# Substitutions in a nanobody directed at a barstar domain-containing protein

The target was the barstar (barnase inhibitor) domain-containing protein from a Flavobacteriales bacterium.

Target sequence: MDSITVMLDGTDVPNLRLFFKEIVKELQFPRYTNNIQTFEEQINDLSWLNGDKVRISISNAKNFLIEEDQQIRKTILGILLAAMENDQASSPILVIVSKD

Starting nanobody (VHH), numbered sequentially along the chain: QVQLVESGGGLVQAGGSLRLSCAASGYTFNILYMGWYRQAPGKERELVAGIFEYRNITYYADSVKGRFTISRDNAKNTVYLQMNSLKPEDTAVYYCAAITVSDNLNRYWGQGTQVTVSS

Here is the predicted structure of the unmutated complex.
């Protein structure tokens, strides 16, 4: 199986719009994604990736989604962590969050 | 920092039940996940059940599905593991874990509680 690495520098991803833009592009989401629900559905599916391992690395994490309310940031990180433990998804996800 | 304190372990006969509790204290706002892991002598620590703060999504190891239930009390920052239909192979030290996210992913562990299931 191949792997896909998504590198998200938090300083370049201060809001949801930029987060969705990058995650949709890198993971090739088949549906238009401009809201948390649609993001959640697709990150828990990943069937179009044919079993490739997904690594999502968020660096400079204090700046990641810094323009959003703390609850929104917490929700996105919670979705990513929940997806990492989801054994029903077609592709395994590893999430790494670092301050630098 | 987060501190985790487990309770509720003990000795029980096969077929019996136990309820484990894990109380979290400290910087609990950033807890995104809490879970129960177990380790039998000579074996690796394995996931038993987890619960995510996001929508209380739960996850269970296949070996415990239908017998164990994880739940959370947000007001008390406490997670429970209800263990029913216990088997001797469930004998292990059970550890509570939490994952926090601020500027890092951090995993915290409790000190563990012994569960012994006699045949």
């Amino acid at each position: 199986m191949d792997s896909i690495t998504v590198m998200l520098d938090g300083t370049d991803v201060p809001n949801l719009r930029l987060f969705f833009k990058e995650i949709v592009k890198e993971l090739q989401f088949p549906r238009y994604t401009n809201n948390i629900q649609t993001f959640e559905e697709q990150i828990n599916d990943l069937s179009w990736l044919n079993g490739d391992k997904v690594r999502i690395s968020i660096s400079n994490a204090k700046n990641f989604l810094i323009e959003e309310d703390q609850q929104i940031r917490k929700t996105i990180l919670g979705i990513l962590l929940a997806a990492m433990e989801n054994d029903q998804a077609s592709s395994p996800i590893l999430v790494i969050v670092s301050k630098d | 920092q987060v501190q985790l304190v487990e309770s509720g372990g003990g000795l029980v006969q096969a077929g019996g039940s136990l309820r484990l509790s894990c109380a979290a204290s400290g910087y609990t706002f950033n807890i995104l996940y809490m879970g129960w892991y177990r380790q039998a002598p000579g074996k690796e620590r394995e996931l038993v059940a987890g619960i995510f703060e996001y929508r209380n999504i739960t996850y269970y190891a296949d070996s415990v599905k239908g017998r164990f239930t994880i739940s959370r009390d947000n007001a008390k920052n406490t997670v429970y593991l209800q263990m029913n239909s216990l088997k001797p192979e469930d004998t292990a030290v059970y550890y509570c874990a939490a994952i926090t996210v601020s500027d890092n992913l951090n995993r915290y562990w409790g000190q563990g509680t012994q569960v012994t299931v006699s045949s």

No binding was measured, and every structure and outcome described here is a computed prediction.

## Step 1

The starting design received Arg55→Ser + Ile57→His + Val101→Leu + Asp103→Leu. In CDR2, Arg55 had formed a salt bridge with target Glu40, which Ile57 grazed. In CDR3, Val101 had packed against target Leu77 and Val97, and Asp103 had shared a backbone hydrogen bond with target Lys99.

By the model, the variant was far less likely to bind, leaving the starting design as the current lead. No reliable pose emerged, so the lost charge pair and crowding at position 101 were only possible explanations.

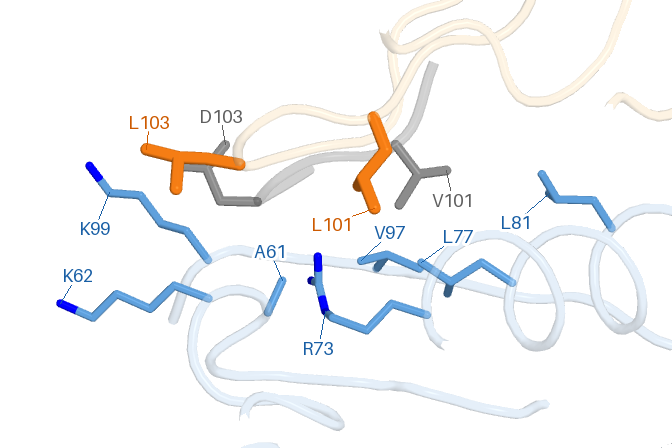
Asp103→Leu and Val101→Leu are shown near target Leu77, Val97 and Lys99, with old side chains gray, new ones orange and target residues blue. These views use one predicted model apiece and draw its polar contacts as dashes; the text counts only contacts that most of the models share.

## Step 2

Leu32→Arg + Tyr54→Ile + Ile57→Tyr + Ser102→Thr altered all three loops. Leu32 had rested on target Lys74, Leu77 and Leu81, while Tyr54 had hydrogen-bonded to target Glu40 and covered Thr75, Gly78 and Ile79. Ile57 had been peripheral, and the Ser102 backbone had bonded to target Arg73.

Predicted binding became much less likely, and the nanobody could not be placed with confidence. A charge facing the target's leucines may have been costly, as may the loss of the aromatic ring at 54.

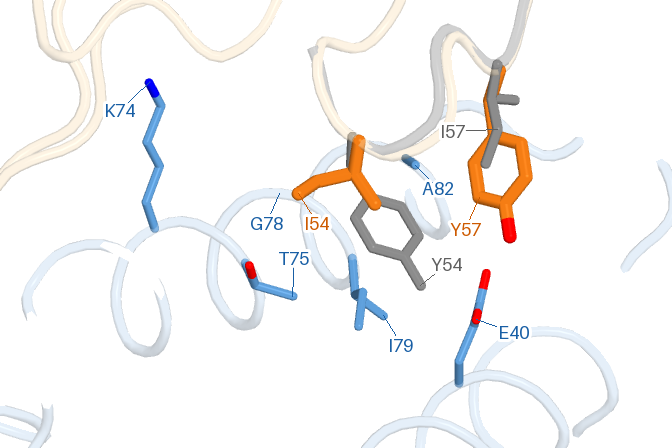
Tyr54→Ile and Ile57→Tyr are overlaid on the earlier pose, near target Glu40, Thr75, Ile79 and Ala82.

## Step 3

Ile31→Asp + Leu105→Ile came next. Ile31 had only brushed target Lys74, whereas Leu105 had packed against target Leu81 and Val97 and paired with the latter's backbone.

The model rated this design far less likely to bind. Asp31 made a backbone hydrogen bond to target Lys74, but binder Phe29 lost its packing on target Gln70 and Lys74. Ile105 touched target Leu77 and Val97 without the backbone pairing, and binder Val101 lost Leu77. Either substitution could have unsettled its loop.

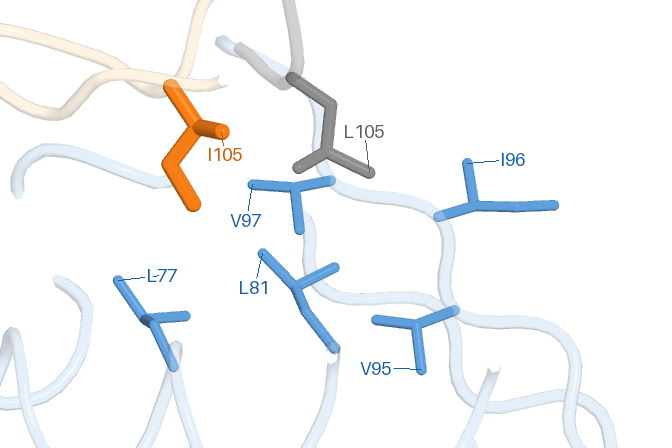
Leu105→Ile is shown with target Leu77, Leu81 and Val97.

## Step 4

In Phe29→Gln + Asn104→Val, the original phenylalanine had lain against target Gln70 and Lys74, its backbone bonded to the lysine. Asn104 had skimmed target Val97, Ser98 and Lys99.

Binding was much less likely in the prediction, which gave no dependable pose. There were therefore no contacts to show which substitution was responsible.

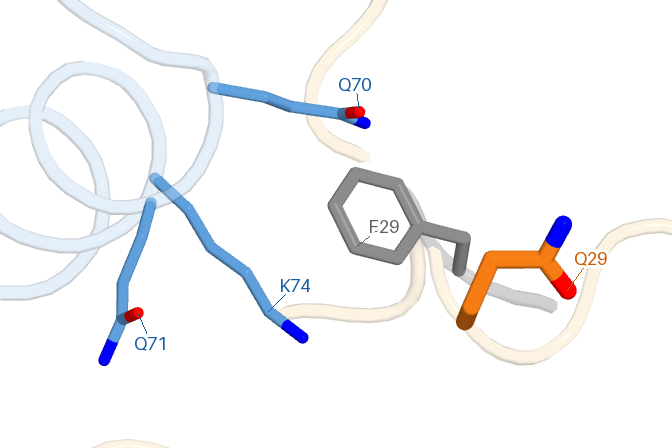
Phe29→Gln appears beside target Gln70, Gln71 and Lys74.

## Step 5

Tyr33→Phe + Phe52→Asp changed a tyrosine with no stable target contact and a phenylalanine that had covered target Leu81, Ala82 and Glu85.

This pair left the nanobody far less likely to bind, by the model, and its placement was uncertain. Aspartate was plausibly a poor match for a nonpolar patch bordered by a glutamate, although its effect was not isolated.

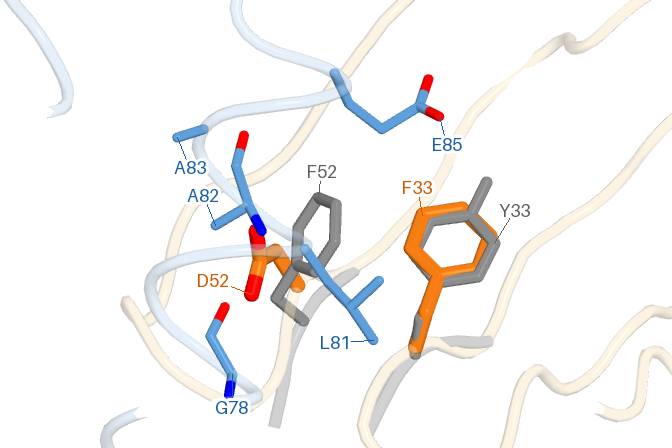
Phe52→Asp and Tyr33→Phe are overlaid on the earlier pose, near target Leu81, Ala82 and Glu85.

## Step 6

Phe52→Ala + Asn104→Thr removed the same ring from target Leu81, Ala82 and Glu85, and replaced the asparagine lying loosely along target residues 97–99.

The model found the variant far more likely to bind, and it became the current lead. Ala52 only grazed target Ala82, and Thr104 stayed peripheral. Binder Tyr33, however, now packed against target Ala82 and Glu85 and hydrogen-bonded to Asn86. The smaller residue at 52 probably let Tyr33 reach the helix, though Thr104 may have contributed. The gain came despite binder Tyr54 and Arg55 losing their polar bonds to target Glu40.

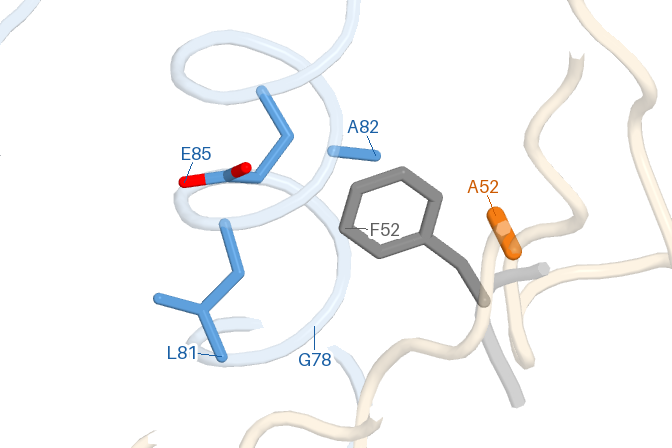
Phe52→Ala is shown facing target Gly78, Leu81, Ala82 and Glu85.

## Step 7

The new lead received Tyr33→His + Ala52→Val. Tyr33 had spanned target Leu81, Ala82, Glu85 and Asn86, while Ala52 had scarcely reached Ala82.

The resulting design was much less likely to bind, according to the model. Val52 packed against target Ala82 and the polar bonds to target Glu40 returned, but His33 kept only a marginal contact with Glu85. Binder Leu47 and Tyr59 also lost target Asn86 and Gln88, respectively. Packing at this end of the helix appeared to outweigh the recovered bonds.

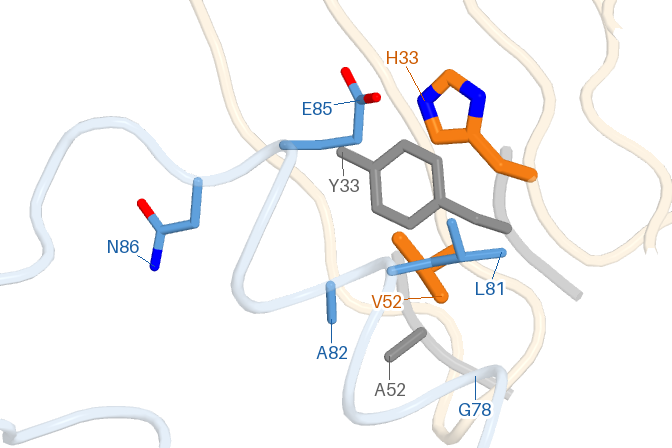
Tyr33→His and Ala52→Val are drawn with target Ala82, Glu85 and Asn86.

## Step 8

Phe29→Ser + Tyr33→Phe + Tyr54→Phe + Arg107→Pro were made together. Phe29 had contacted target Lys74, Tyr33 had hydrogen-bonded to target Asn86, and Tyr54 had packed against target Ile36, Glu40, Thr75 and Ile79. Arg107 had formed a salt bridge with target Glu85.

The modelled likelihood of binding fell sharply. In a shifted pose, Ser29 made backbone hydrogen bonds to target Gln70 and Lys74, and Phe54 lay on target Gly78, Ile79 and Ala82. Neither Phe33 nor Pro107 held a contact, and binder Tyr37 lost its hydrogen bond to target Glu85. Depriving that glutamate of polar partners was one likely cause.

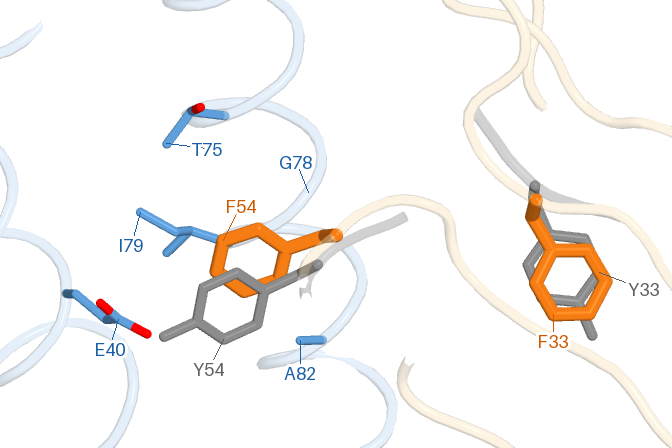
Tyr54→Phe and Tyr33→Phe are shown near target Glu40, Gly78, Ile79 and Ala82, with the old binder overlaid on the new pose.

## Step 9

This step combined Tyr33→Phe + Ile57→Arg + Ile99→Leu + Ser102→Thr. Tyr33 had bonded to target Asn86, and Ile57 had just reached target Glu40. Ile99 had sat against target Leu81 and Glu85, and the Ser102 backbone had bonded to target Arg73.

By the model, the design was more likely to bind, and all four substitutions were carried forward in the current lead. Arg57 formed a salt bridge with target Glu40 and packed against Asn44, while binder Tyr54 and Arg55 gained hydrogen bonds to target Gln37. Phe33 still covered target Ala82 and Glu85, and Leu99 and Thr102 preserved their predecessors' contacts. The CDR2 polar network was a plausible source of the gain, but no substitution was tested alone.

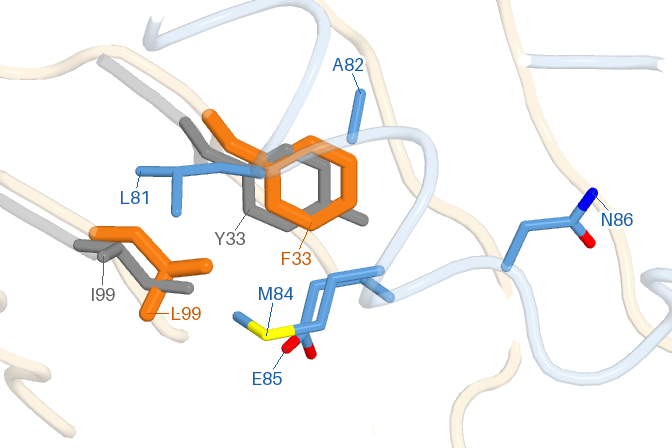
Tyr33→Phe and Ile99→Leu appear against target Leu81, Ala82, Glu85 and Asn86.

## Step 10

Arg55→Tyr + Arg107→Phe put aromatic rings in place of the arginines that had hydrogen-bonded to target Gln37 and paired with target Glu85, respectively.

The prediction made binding far less likely and offered no trustworthy pose. As in step 8, removing the positive charge beside target Glu85 may have been the main cost.

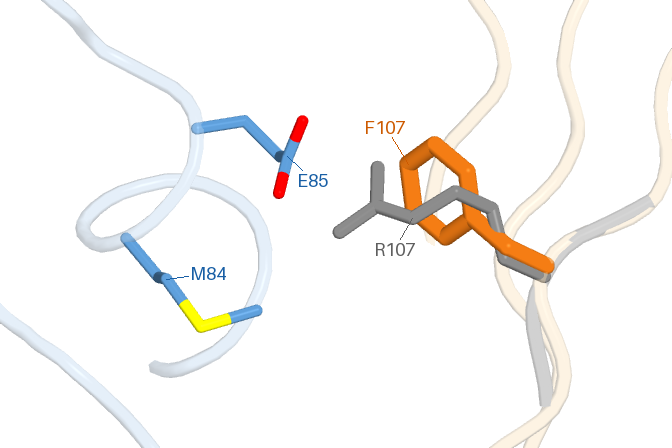
Arg107→Phe is overlaid on the earlier pose, beside target Met84 and Glu85.

## Step 11

Leu32→Tyr + Arg57→Asp replaced the leucine on target Lys74, Leu77 and Leu81 and the arginine paired with target Glu40.

The model judged this variant less likely to bind than the current lead. Tyr32 kept target Lys74 and Leu77 but lost Leu81, and Asp57 put a negative charge close to target Glu40. Repulsion and poorer packing could both have contributed, perhaps partly offset by a salt bridge from binder Arg55 to that glutamate.

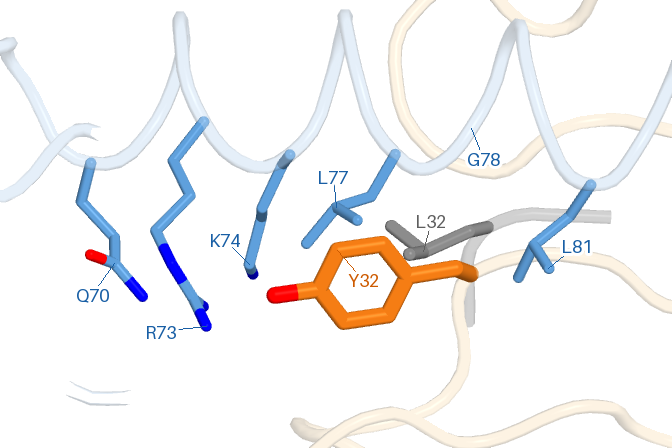
Leu32→Tyr is shown among target Lys74, Leu77, Gly78 and Leu81.

## Step 12

Before Arg57→Ser + Leu105→Met, the arginine had engaged target Glu40 and Asn44, and the leucine had rested on target Leu81 and Val97.

Binding became much less likely, by the model. Ser57 offered target Glu40 a hydrogen bond instead of a salt bridge, and binder Tyr54 and Tyr59 lost their hydrogen bonds to target Gln37 and Asn44. Met105 kept target Leu81 but exchanged Val97 for Met84. Both the CDR2 network and the hold on the target's strand seemed to suffer.

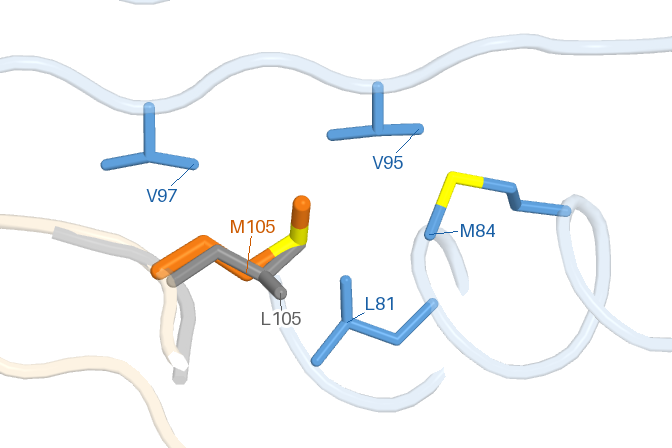
Leu105→Met is drawn with target Leu81, Met84, Val95 and Val97.

## Step 13

Tyr54→Arg + Leu105→Val followed. Tyr54 had nestled among target Ile36, Gln37, Glu40, Thr75 and Ile79, bonding to the Gln37 backbone. Leu105 had contacted target Leu81 and Val97.

The computed outcome was a design less likely to bind. Val105 kept the leucine's partners. Arg54 formed a salt bridge with target Glu40 and retained Thr75 and Ile79, but neither it nor binder Arg55 held target Gln37. The added charge pair apparently could not replace the ring's fit, although the shorter valine may also have mattered.

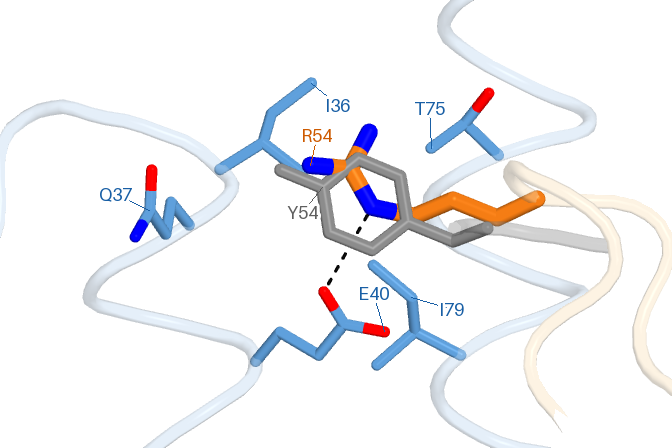
Tyr54→Arg appears among target Ile36, Gln37, Glu40, Thr75 and Ile79.

## Step 14

Thr102→Val + Asp103→Ser changed adjacent CDR3 residues. The Thr102 backbone had bonded to target Arg73, and Asp103 had leaned on target Lys99.

The variant was about as likely to bind, by the model, and the current lead was retained. Both contacts survived, suggesting that neither the hydroxyl at 102 nor the charge at 103 was essential.

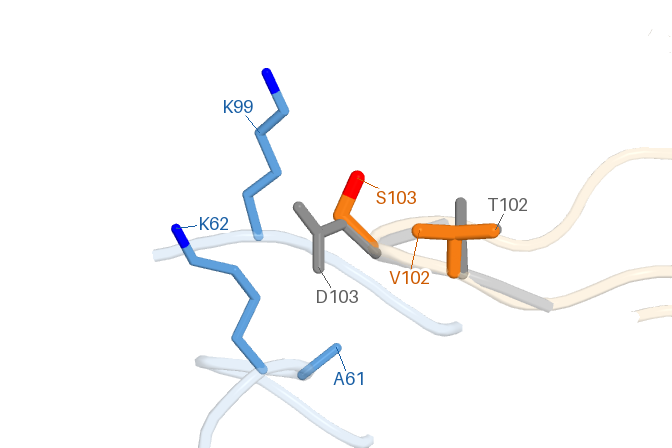
Asp103→Ser and Thr102→Val are shown near target Ala61, Lys62 and Lys99.

## Step 15

Ala52→Phe + Asp103→Gly restored the starting ring where alanine had grazed target Ala82, and removed the side chain lying against target Lys99.

The model rated binding far less likely and settled on no clear pose. Renewed bulk at 52 may have obstructed binder Phe33, consistent with steps 6 and 7, while glycine may have loosened CDR3.

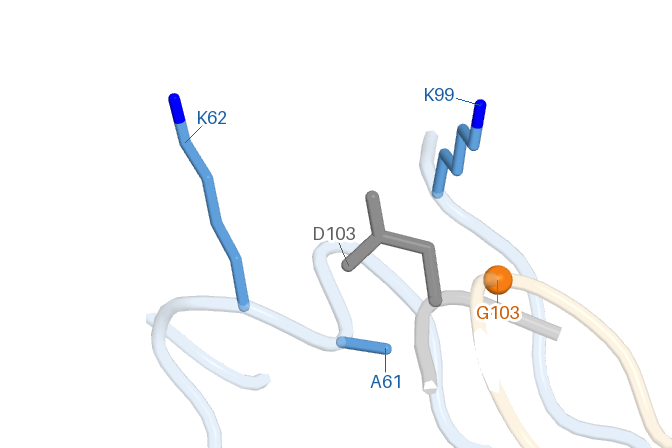
Asp103→Gly is drawn beside target Ala61, Lys62 and Lys99.

## Step 16

In Arg55→Asp + Thr104→Tyr, the arginine had hydrogen-bonded to target Gln37, and the threonine had lightly touched target residues 97–99.

The predicted likelihood of binding hardly changed, so neither substitution was kept. Asp55 made no lasting contact, while Tyr104 packed against target Ser98 and Lys99. Binder Tyr54 moved its hydrogen bond to target Glu40, and binder Glu53 paired with target Lys74. Arg55 thus seemed dispensable, unless these new contacts masked its loss.

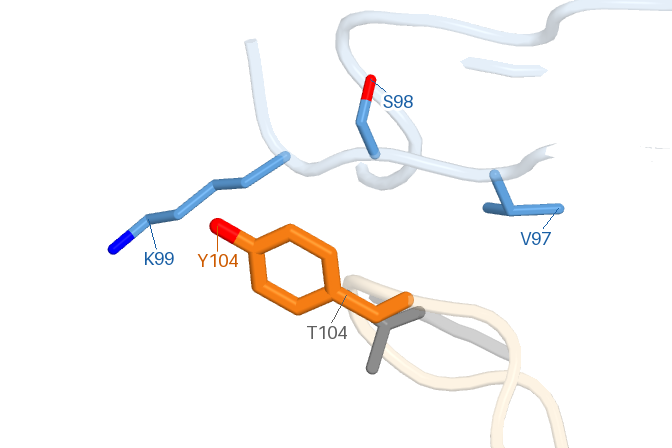
Thr104→Tyr is shown alongside target Val97, Ser98 and Lys99.

## Step 17

Phe29→Asp + Thr104→Gly replaced a phenylalanine that had met target Lys74 through packing and a backbone hydrogen bond, along with the threonine skimming target residues 97–99.

By the model, this design was roughly as likely to bind as the current lead, which stayed in place. Asp29 preserved the backbone bond, and Gly104 merely brushed target Val97. The ring at 29 appeared unnecessary in this setting.

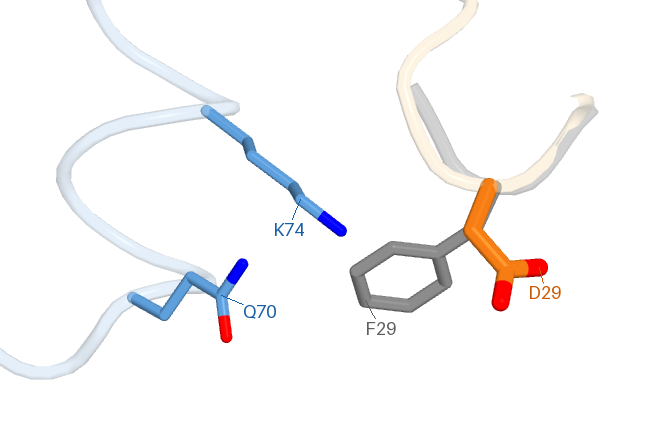
Phe29→Asp appears next to target Gln70 and Lys74.

## Step 18

Thr102→Leu + Thr104→Val made two CDR3 positions nonpolar. Thr102 had bonded through its backbone to target Arg73, and Thr104 had lain loosely beside target residues 97–99.

The variant was far less likely to bind in the model and could not be reliably positioned, so contacts offered no explanation. Val104 had also accompanied the decline in step 4, but the larger residue at 102 could equally have been responsible here.

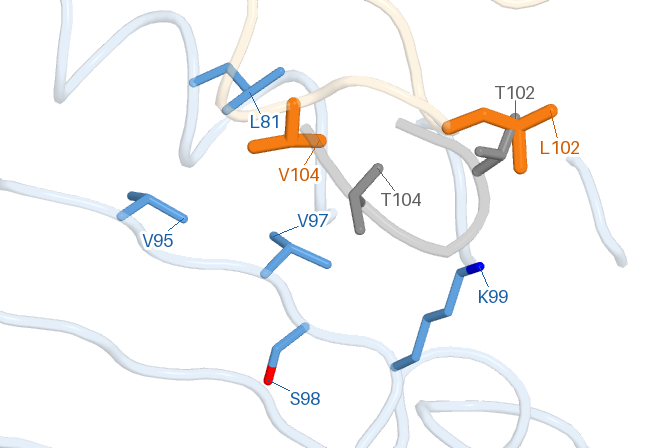
Thr104→Val and Thr102→Leu are overlaid on the earlier pose, near target Val97, Ser98 and Lys99.

## Final design and what the predictions favor

The best design came from step 9 and was far more likely to bind than the starting nanobody, by the model, with a confidently predicted interface. It carried Tyr33→Phe + Phe52→Ala + Ile57→Arg + Ile99→Leu + Ser102→Thr + Asn104→Thr.

Final sequence: QVQLVESGGGLVQAGGSLRLSCAASGYTFNILFMGWYRQAPGKERELVAGIAEYRNRTYYADSVKGRFTISRDNAKNTVYLQMNSLKPEDTAVYYCAALTVTDTLNRYWGQGTQVTVSS

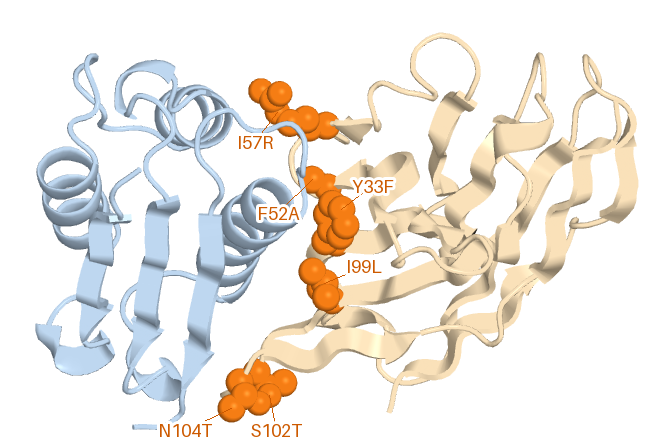
The final complex is shown with the target pale blue, the binder pale orange and side chains that differ from the start as orange spheres.

Because substitutions always came in groups, preferences at single positions remain inferences. The predictions favored nonpolar cover for target Leu77, Leu81, Ala82 and Val97, supplied by binder Leu32, Leu99, Val101, Leu105 and a phenylalanine or tyrosine at 33, with a small alanine at 52 leaving room. Around this core, they favored binder Tyr54 between the target's helices and positive partners for its glutamates: Arg57 for target Glu40, and Arg107, aided by the binder's Tyr37 hydroxyl, for target Glu85.

Binder positions 29, 55, 102, 103 and 104 tolerated some changes, although variants containing Leu102, Val104, or glycine or leucine at 103 fared poorly. The predictions argued against bulk or negative charge at 52, aspartate or serine at 57, and replacing Leu32, Tyr54, Leu105 or Arg107. A new salt bridge did not appear to compensate for lost aromatic packing at 33 or 54.